Mutating a minibinder against a bacterial Zn-dependent protease

The target is a Zn-dependent protease from bacteria: MADNWSHILALAQEEVRATLDELPSELRERALPLPVVYERVPNEALVADAIEPDTLGLFVGEAFPDGEGGPSPLPPQIILFLENLWDFAEGDEEVYLDEVHVTYIHELGHYLGLNEEELDARGLL

The starting binder is: SLTPEQREGREEARKHLAEIMELAKGLSIQEQAEIYIIHSMIQNLFGVDAEKAQEMLDRSMEAKTGEEALEKLREIFEENREFFEEAYGNR

In silico complex, binder last:
């Protein structure tokens, strides 16, 4: 496959920006300071740590509120694996942008402390 | 990639998302995020299974308070857990 990194990177950066603009204000305030890192695929260290090689995105670090602002031992961040997202979309730019959006929102949910099935099912808050 | 009908349902869901988030004001940040995320999943399902997405949207539209919205969205998620996990799991 020809290397189109700069193209898919630019598309993902714009989609994340658009997603941030669409968030309700209280959620957007929490999301804005959270770094988003763009990688091609998971690196060898992540795969050794049991991250699937075809993983689309990842949240690392402490969740909100412990990870919000200020110094912390593990700075929170979202990582998007853009070649995996592009492969998932099979070269369809509309599908790629949708998957970037969905993956970003899912990883933001981890930062906000959501485990949509476990928190809900157990009543944990 | 989406048909006109799928786009129309997605747009209806997007408009309702704004309304449901207004109802959610006053809930905790985690509760607001939960509503947003589940509702956004429903919006995207119009490209996967529009009939199921429409049923879920119609149920969520019955909510009249933020607390009702959260309860209904949690019920929708649990009733369709396998479907959501298949569509959105391992992100």
């Amino acid at each position: 496959m020809a290397d189109n990194w700069s193209h898919i990177l630019a598309l993902a950066q714009e989609e994340v920006r658009a997603t941030l603009d669409e968030l309700p204000s209280e959620l957007r305030e929490r999301a804005l300071p959270l770094p988003v890192v763009y990688e091609r695929v998971p690196n060898e260290a992540l795969v050794a740590d049991a991250i699937e090689p075809d993983t689309l995105g990842l949240f690392v670090g402490e969740a909100f509120p412990d990870g919000e602002g200020g110094p912390s031992p593990l700075p929170p961040q979202i990582i998007l694996f853009l070649e995996n997202l592009w492969d998932f979309a099979e070269g369809d730019e509309e599908v790629y942008l949708d998957e970037v959006h969905v993956t970003y929102i899912h990883e933001l949910g981890h930062y906000l402390g959501l485990n949509e099935e476990e928190l809900d099912a157990r009543g944990l808050l | 990639s989406l048909t006109p009908e799928q786009r129309e349902g997605r747009e209806e869901a997007r408009k309702h998302l704004a309304e449901i988030m207004e109802l959610a004001k006053g809930l905790s940040i985690q509760e607001q995020a939960e509503i947003y995320i589940i509702h956004s999943m429903i919006q995207n399902l119009f490209g996967v299974d529009a009939e199921k997405a429409q049923e879920m949207l119609d149920r969520s539209m019955e909510a009249k308070t933020g607390e009702e919205a959260l309860e209904k969205l949690r019920e929708i998620f649990e009733e369709n857990r396998e479907f959501f996990e298949e569509a959105y799991g391992n992100r």

All structures and outcomes here come from computational predictions assessed at the binding interface, and none is measured.

What does Y88F, in the binder's fourth helix, do? The mutant ranks lower than the starting design, which remains the running best. Both rings rest against target V102, and binder M41 gains a contact with target L124. The tyrosine hydroxyl appears to be useful, though the contacts do not show why.

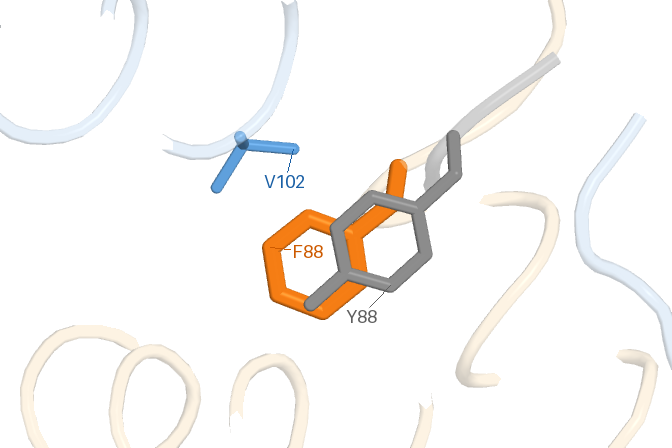
Y88F beside target V102, with the old side chain in gray, the new one in orange and target residues in blue. Here and below, any dashes link polar atoms that lie close in one sampled model; the discussion ignores those that don't recur across predictions.

How does the binder respond to K64E in a loop together with A87R in helix 4? Computed binding goes up sharply, and this mutant becomes the running best. Binder position 64 has no lasting contact with the target before or after. A87 has none either, but R87 lies against target F88 and forms a salt bridge with target E99, which also gains a hydrogen bond from binder N44. Arginine's long, positively charged side chain suits a ring next to an acid, so it is the likelier source of the gain, although the pair does not separate the two mutations.

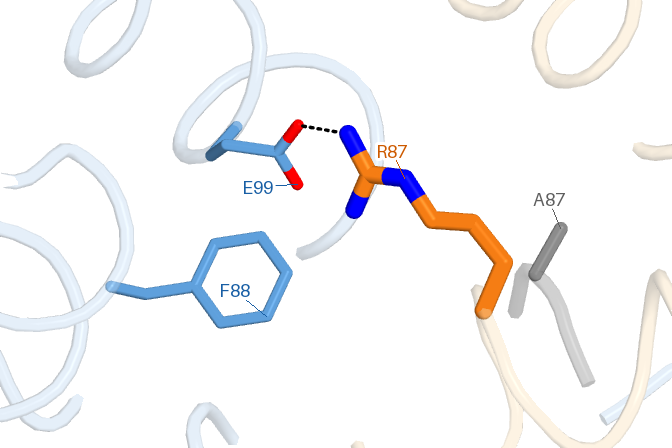
A87R with target F88 and E99.

What happens with S1R and L2K at the binder's N-terminus? The pair is predicted to be harmful and is dropped. Binder position 1 keeps its backbone hydrogen bond to target D92 but loses serine's hydrogen bond to target E94. K2 forms a salt bridge with target D98, giving up leucine's packing and backbone hydrogen bond with E94. The new charge pair may not make up for the looser hold on E94.

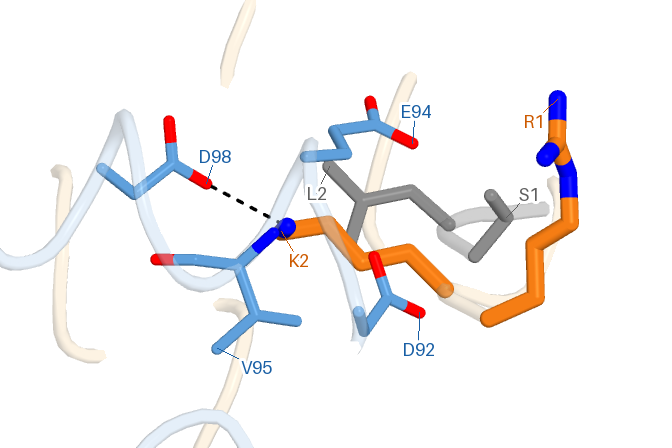
S1R and L2K with target D92, E94, V95 and D98.

What is the effect of R91K, at the binder's C-terminus? Computed binding falls steeply. R91 fits against target L56, T103 and H106, with a salt bridge to E99 and a hydrogen bond to T103. Lysine only grazes target T55 and F88. Since both side chains are positive, the site seems to depend on arginine's reach and its flat, hydrogen-bonding guanidinium group.

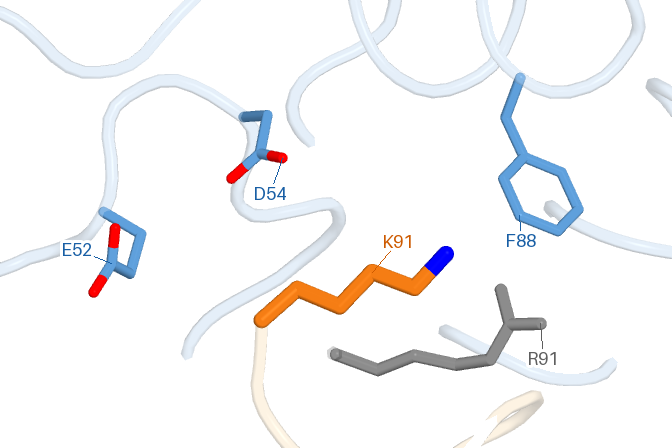
R91K with target E52, D54 and F88, the old binder laid onto the new pose.

And R91S, at the same position? It ranks far below the running best. Serine keeps none of arginine's contacts, and binder R87 also slips off target F88. New contacts from binder Q30 to target L114 and from binder N90 to target L125 evidently do not compensate, which suggests that R91 anchors this end of the binder.

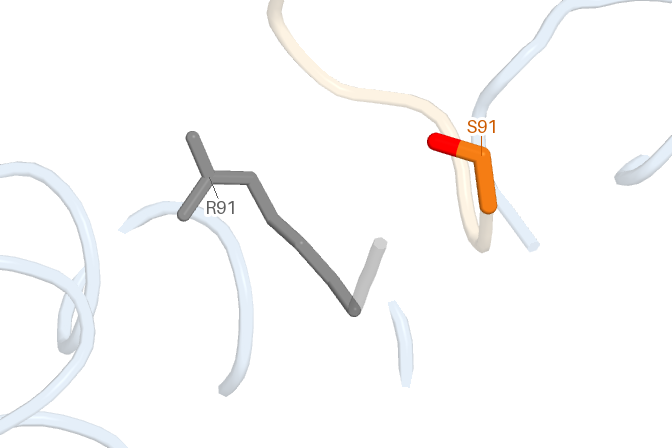
R91S, the old binder laid onto the new pose, with no target residue near enough to draw.

How do R7K in helix 1 and N90E in the C-terminal loop fare together? The mutant ranks lower. K7 retains the salt bridge to target E94 but loses arginine's packing there. Binder N90 hydrogen bonds to target D54 and, backbone to backbone, to L56, whereas E90 turns to target L125 for packing and a backbone hydrogen bond. An acid may be unwelcome beside D54. Binder R14 also loses its salt bridge to target E22, and either mutation could be responsible for the drop.

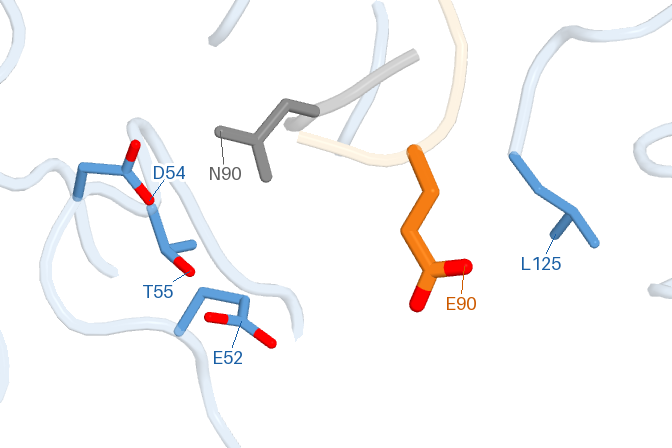
N90E with target E52, D54, T55 and L125.

What does R87L do in helix 4? It is predicted to be very harmful. Leucine holds neither target F88 nor E99, and the hydrogen bond from binder N44 to E99 disappears too. This single mutation shows that R87 matters to the computed interface, probably because it offers both the length and the charge that leucine lacks.

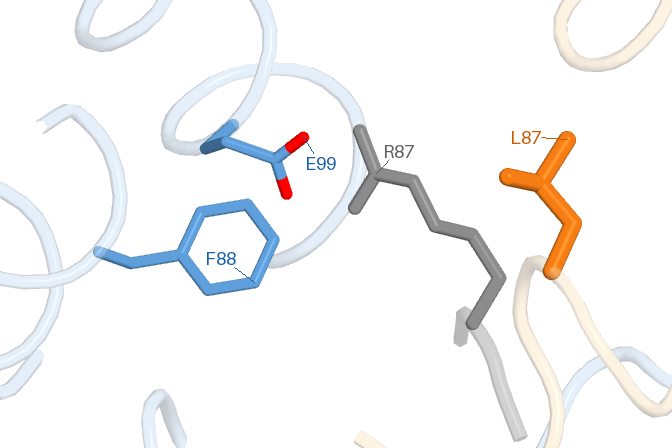
R87L with target F88 and E99.

What if R7E in helix 1 accompanies R87L? Computed binding goes down a long way. L87 only brushes target F88 and cannot pair with E99. E7 loses both the packing and the salt bridge with target E94, as expected when an acid faces an acid, and binder E85 comes close to the like charge of target D120. R87L is already very harmful alone, so the share due to R7E is unclear.

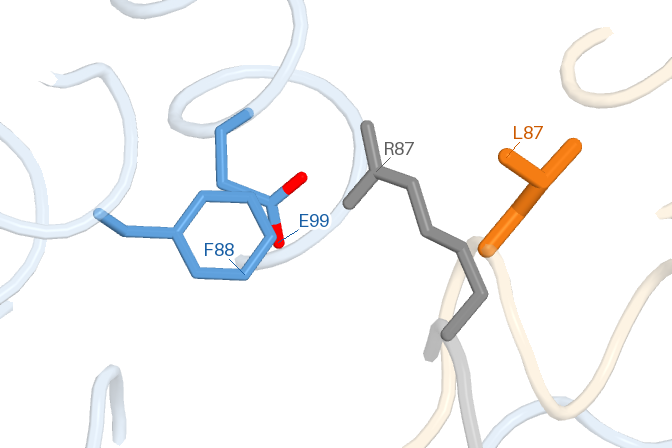
R87L in the double mutant, with target F88 and E99.

What comes of I37V, in binder helix 2? It is predicted to be helpful, and joins K64E and A87R in the running best. Valine touches target I105 just as isoleucine does, and binder I29 regains a contact with target E26 that the starting design has. A hydrophobic side chain one carbon smaller may let the helix settle more comfortably, though the contacts change too little to be sure.

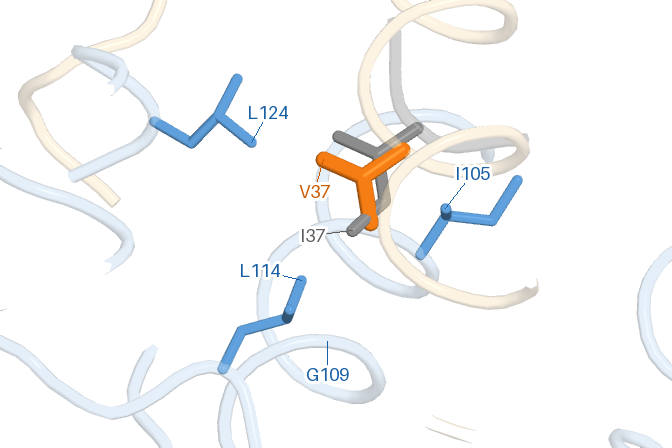
I37V with target I105, G109, L114 and L124.

Where does a mutant with L2E near the N-terminus and S40A in helix 2 rank? It lands far below the running best. Binder position 40 touches target I105 with either side chain. At position 2, leucine's packing and backbone hydrogen bond with target E94 give way to a glutamate close to that same acid. Repulsion is a plausible cause, though S40A is not tested alone. Salt bridges from binder R10 to target E94 and from binder E34 to target R122 also vanish.

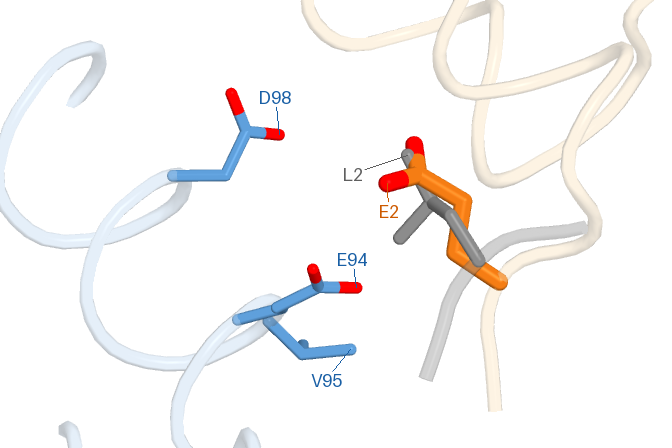
L2E with target E94, V95 and D98.

What does L2K do by itself? It is predicted to be harmless, with no clear gain, so the running best keeps L2. Lysine still lies against target E94 and forms salt bridges with E94 and D98, but lacks leucine's backbone hydrogen bond. Binder R10 loses its own bridge to E94, so the charge pairs may largely trade places. The result hints that S1R contributes to the earlier drop with L2K, although the binder now also carries V37.

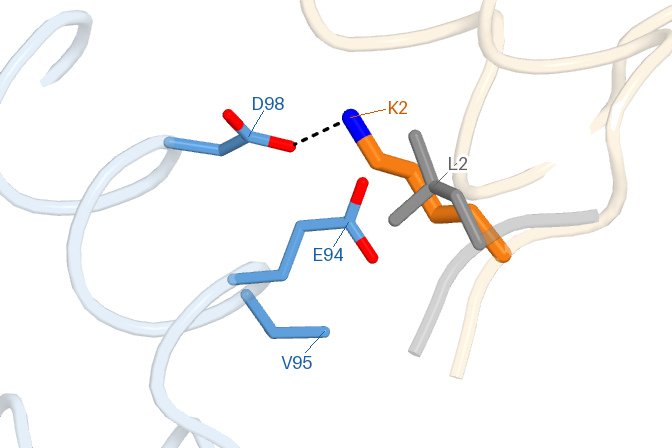
L2K with target E94, V95 and D98.

How does A33M in helix 2 compare with the running best? Computed binding stays about level, and the mutation is not kept. Alanine touches target L112, while methionine also reaches L27, L108 and G109. This hydrophobic patch has room for the longer side chain, but binder S40 loses contact with target I105. That loss, or the cost of holding a flexible methionine still, may cancel the extra packing.

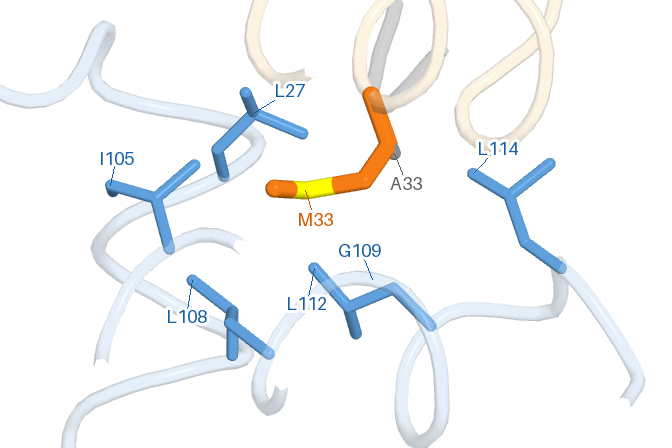
A33M with target L27, I105, L108, G109, L112 and L114.

What follows from Y36E and V37L, neighbors in helix 2? The mutant ranks far lower. Binder Y36 spreads across target L23, P24, L27 and I105, a nonpolar surface poorly suited to glutamate, which keeps only L23 and I105. L37 reaches beyond target I105 to H106 and L124, but the binder shifts position and its A33 leaves target L112. Losing the ring, adding bulk at position 37, or both could unseat the helix.

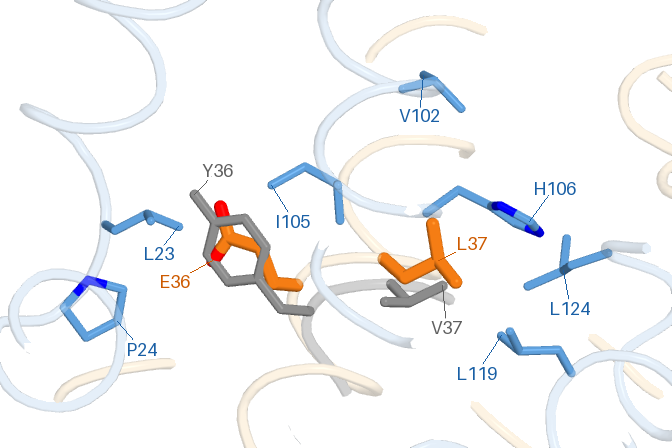
Y36E and V37L with target residues including L23, P24, I105, H106 and L124.

What about M21Y in helix 1 combined with R87L? The combination is predicted to be very harmful. In the running best, M21 rests on target P24, and R87 holds target F88 and E99. The mutant cannot be placed reliably on the target, so there are no new contacts to interpret. R87L could account for the fall, leaving the effect of M21Y unknown.

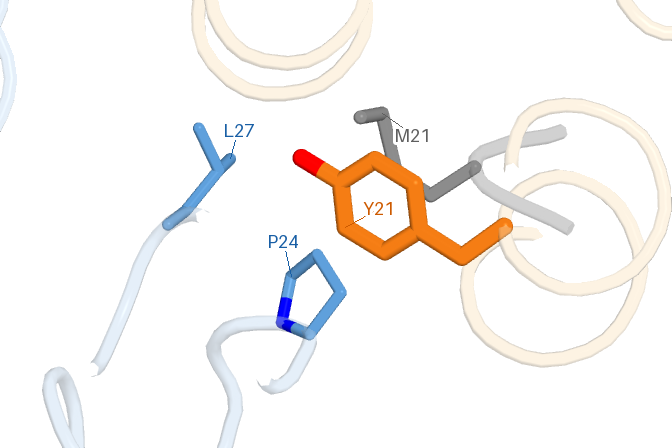
M21Y with target P24 and L27.

How do L2H near the N-terminus and E85K in helix 4 affect the design? It ranks about the same, and neither mutation is carried forward. Histidine preserves leucine's packing and backbone hydrogen bond with target E94, adds a side-chain hydrogen bond there, and touches V95 and D98. Binder E85 only skims target G123, and K85 makes no lasting contact. As with A33M, extra contacts need not raise computed binding.

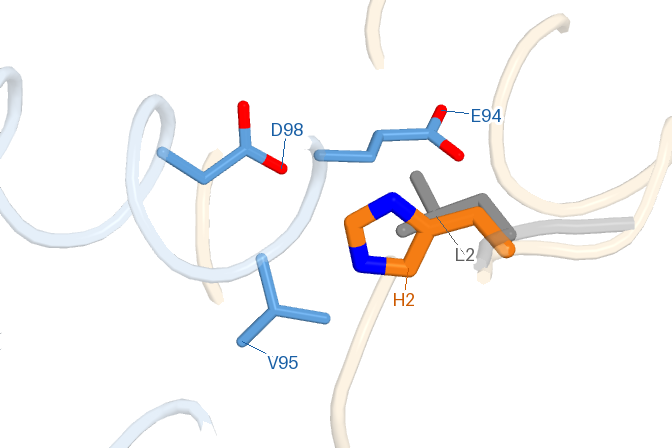
L2H with target E94, V95 and D98.

What happens when A18E in helix 1 is paired with R87L? Computed binding goes down. Binder position 18 does not engage the target with either side chain, while L87 again gives up target F88 and E99. The drop is milder than in the other R87L mutants. New backbone hydrogen bonds, from binder Y88 to target H106 and from binder R91 to target L56 and G57, may cushion it.

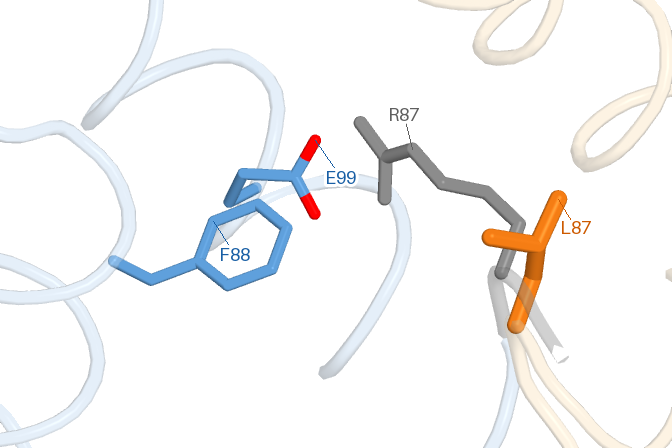
R87L in the mutant that also carries A18E, with target F88 and E99.

What do S1Q at the N-terminus and V37Y in helix 2 do together? The mutant ranks far below the running best. Q1 keeps serine's backbone hydrogen bond to target D92. Y37 extends from target I105 to V102, H106 and L124 and hydrogen bonds to H106, but binder S40 comes away from I105 and binder N44 from V102. The large ring may prop the helix off the target, though a role for S1Q cannot be excluded.

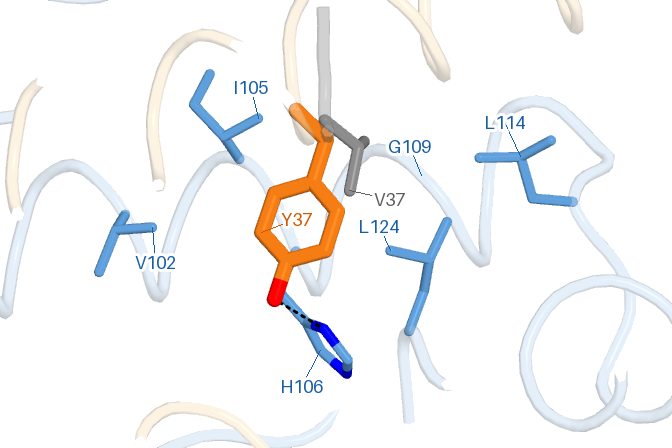
V37Y with target V102, I105, H106, G109, L114 and L124.

The best design overall carries I37V, K64E and A87R. It ranks far higher than the start, and its interface is predicted with confidence. Its sequence is: SLTPEQREGREEARKHLAEIMELAKGLSIQEQAEIYVIHSMIQNLFGVDAEKAQEMLDRSMEAETGEEALEKLREIFEENREFFEERYGNR

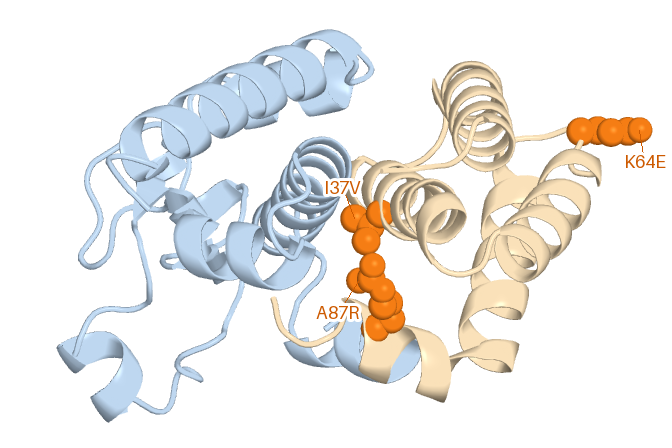
The final complex, with the target in pale blue, the binder in pale orange and the side chains that differ from the start as orange spheres.

For this target, the predictions most clearly favor arginine at binder positions 87 and 91. Both pair with target E99, with R87 also lying against target F88 and R91 against target L56, T103 and H106. Leucine at 87, and serine or even lysine at 91, are to be avoided. Nearby, tyrosine ranks above phenylalanine at binder position 88, and N90 supplies hydrogen bonds to target D54, though it is only changed as part of a pair.

Along binder helix 2, the predictions favor a nonpolar face of the appropriate size: aromatic Y36 over target L23, P24, L27 and I105, and compact V37 against I105. The double mutants with an acid at 36 or more bulk at 37 rank far lower, while position 33 accepts alanine or methionine.

At the binder's N-terminal end, the favored design meets target E94 and D98 with the positive charges of R7 and R10. Binder position 2 tolerates leucine, lysine or histidine, but the double mutants with glutamate at 2 or 7 fare badly, so the predictions favor keeping acids away from this acidic patch.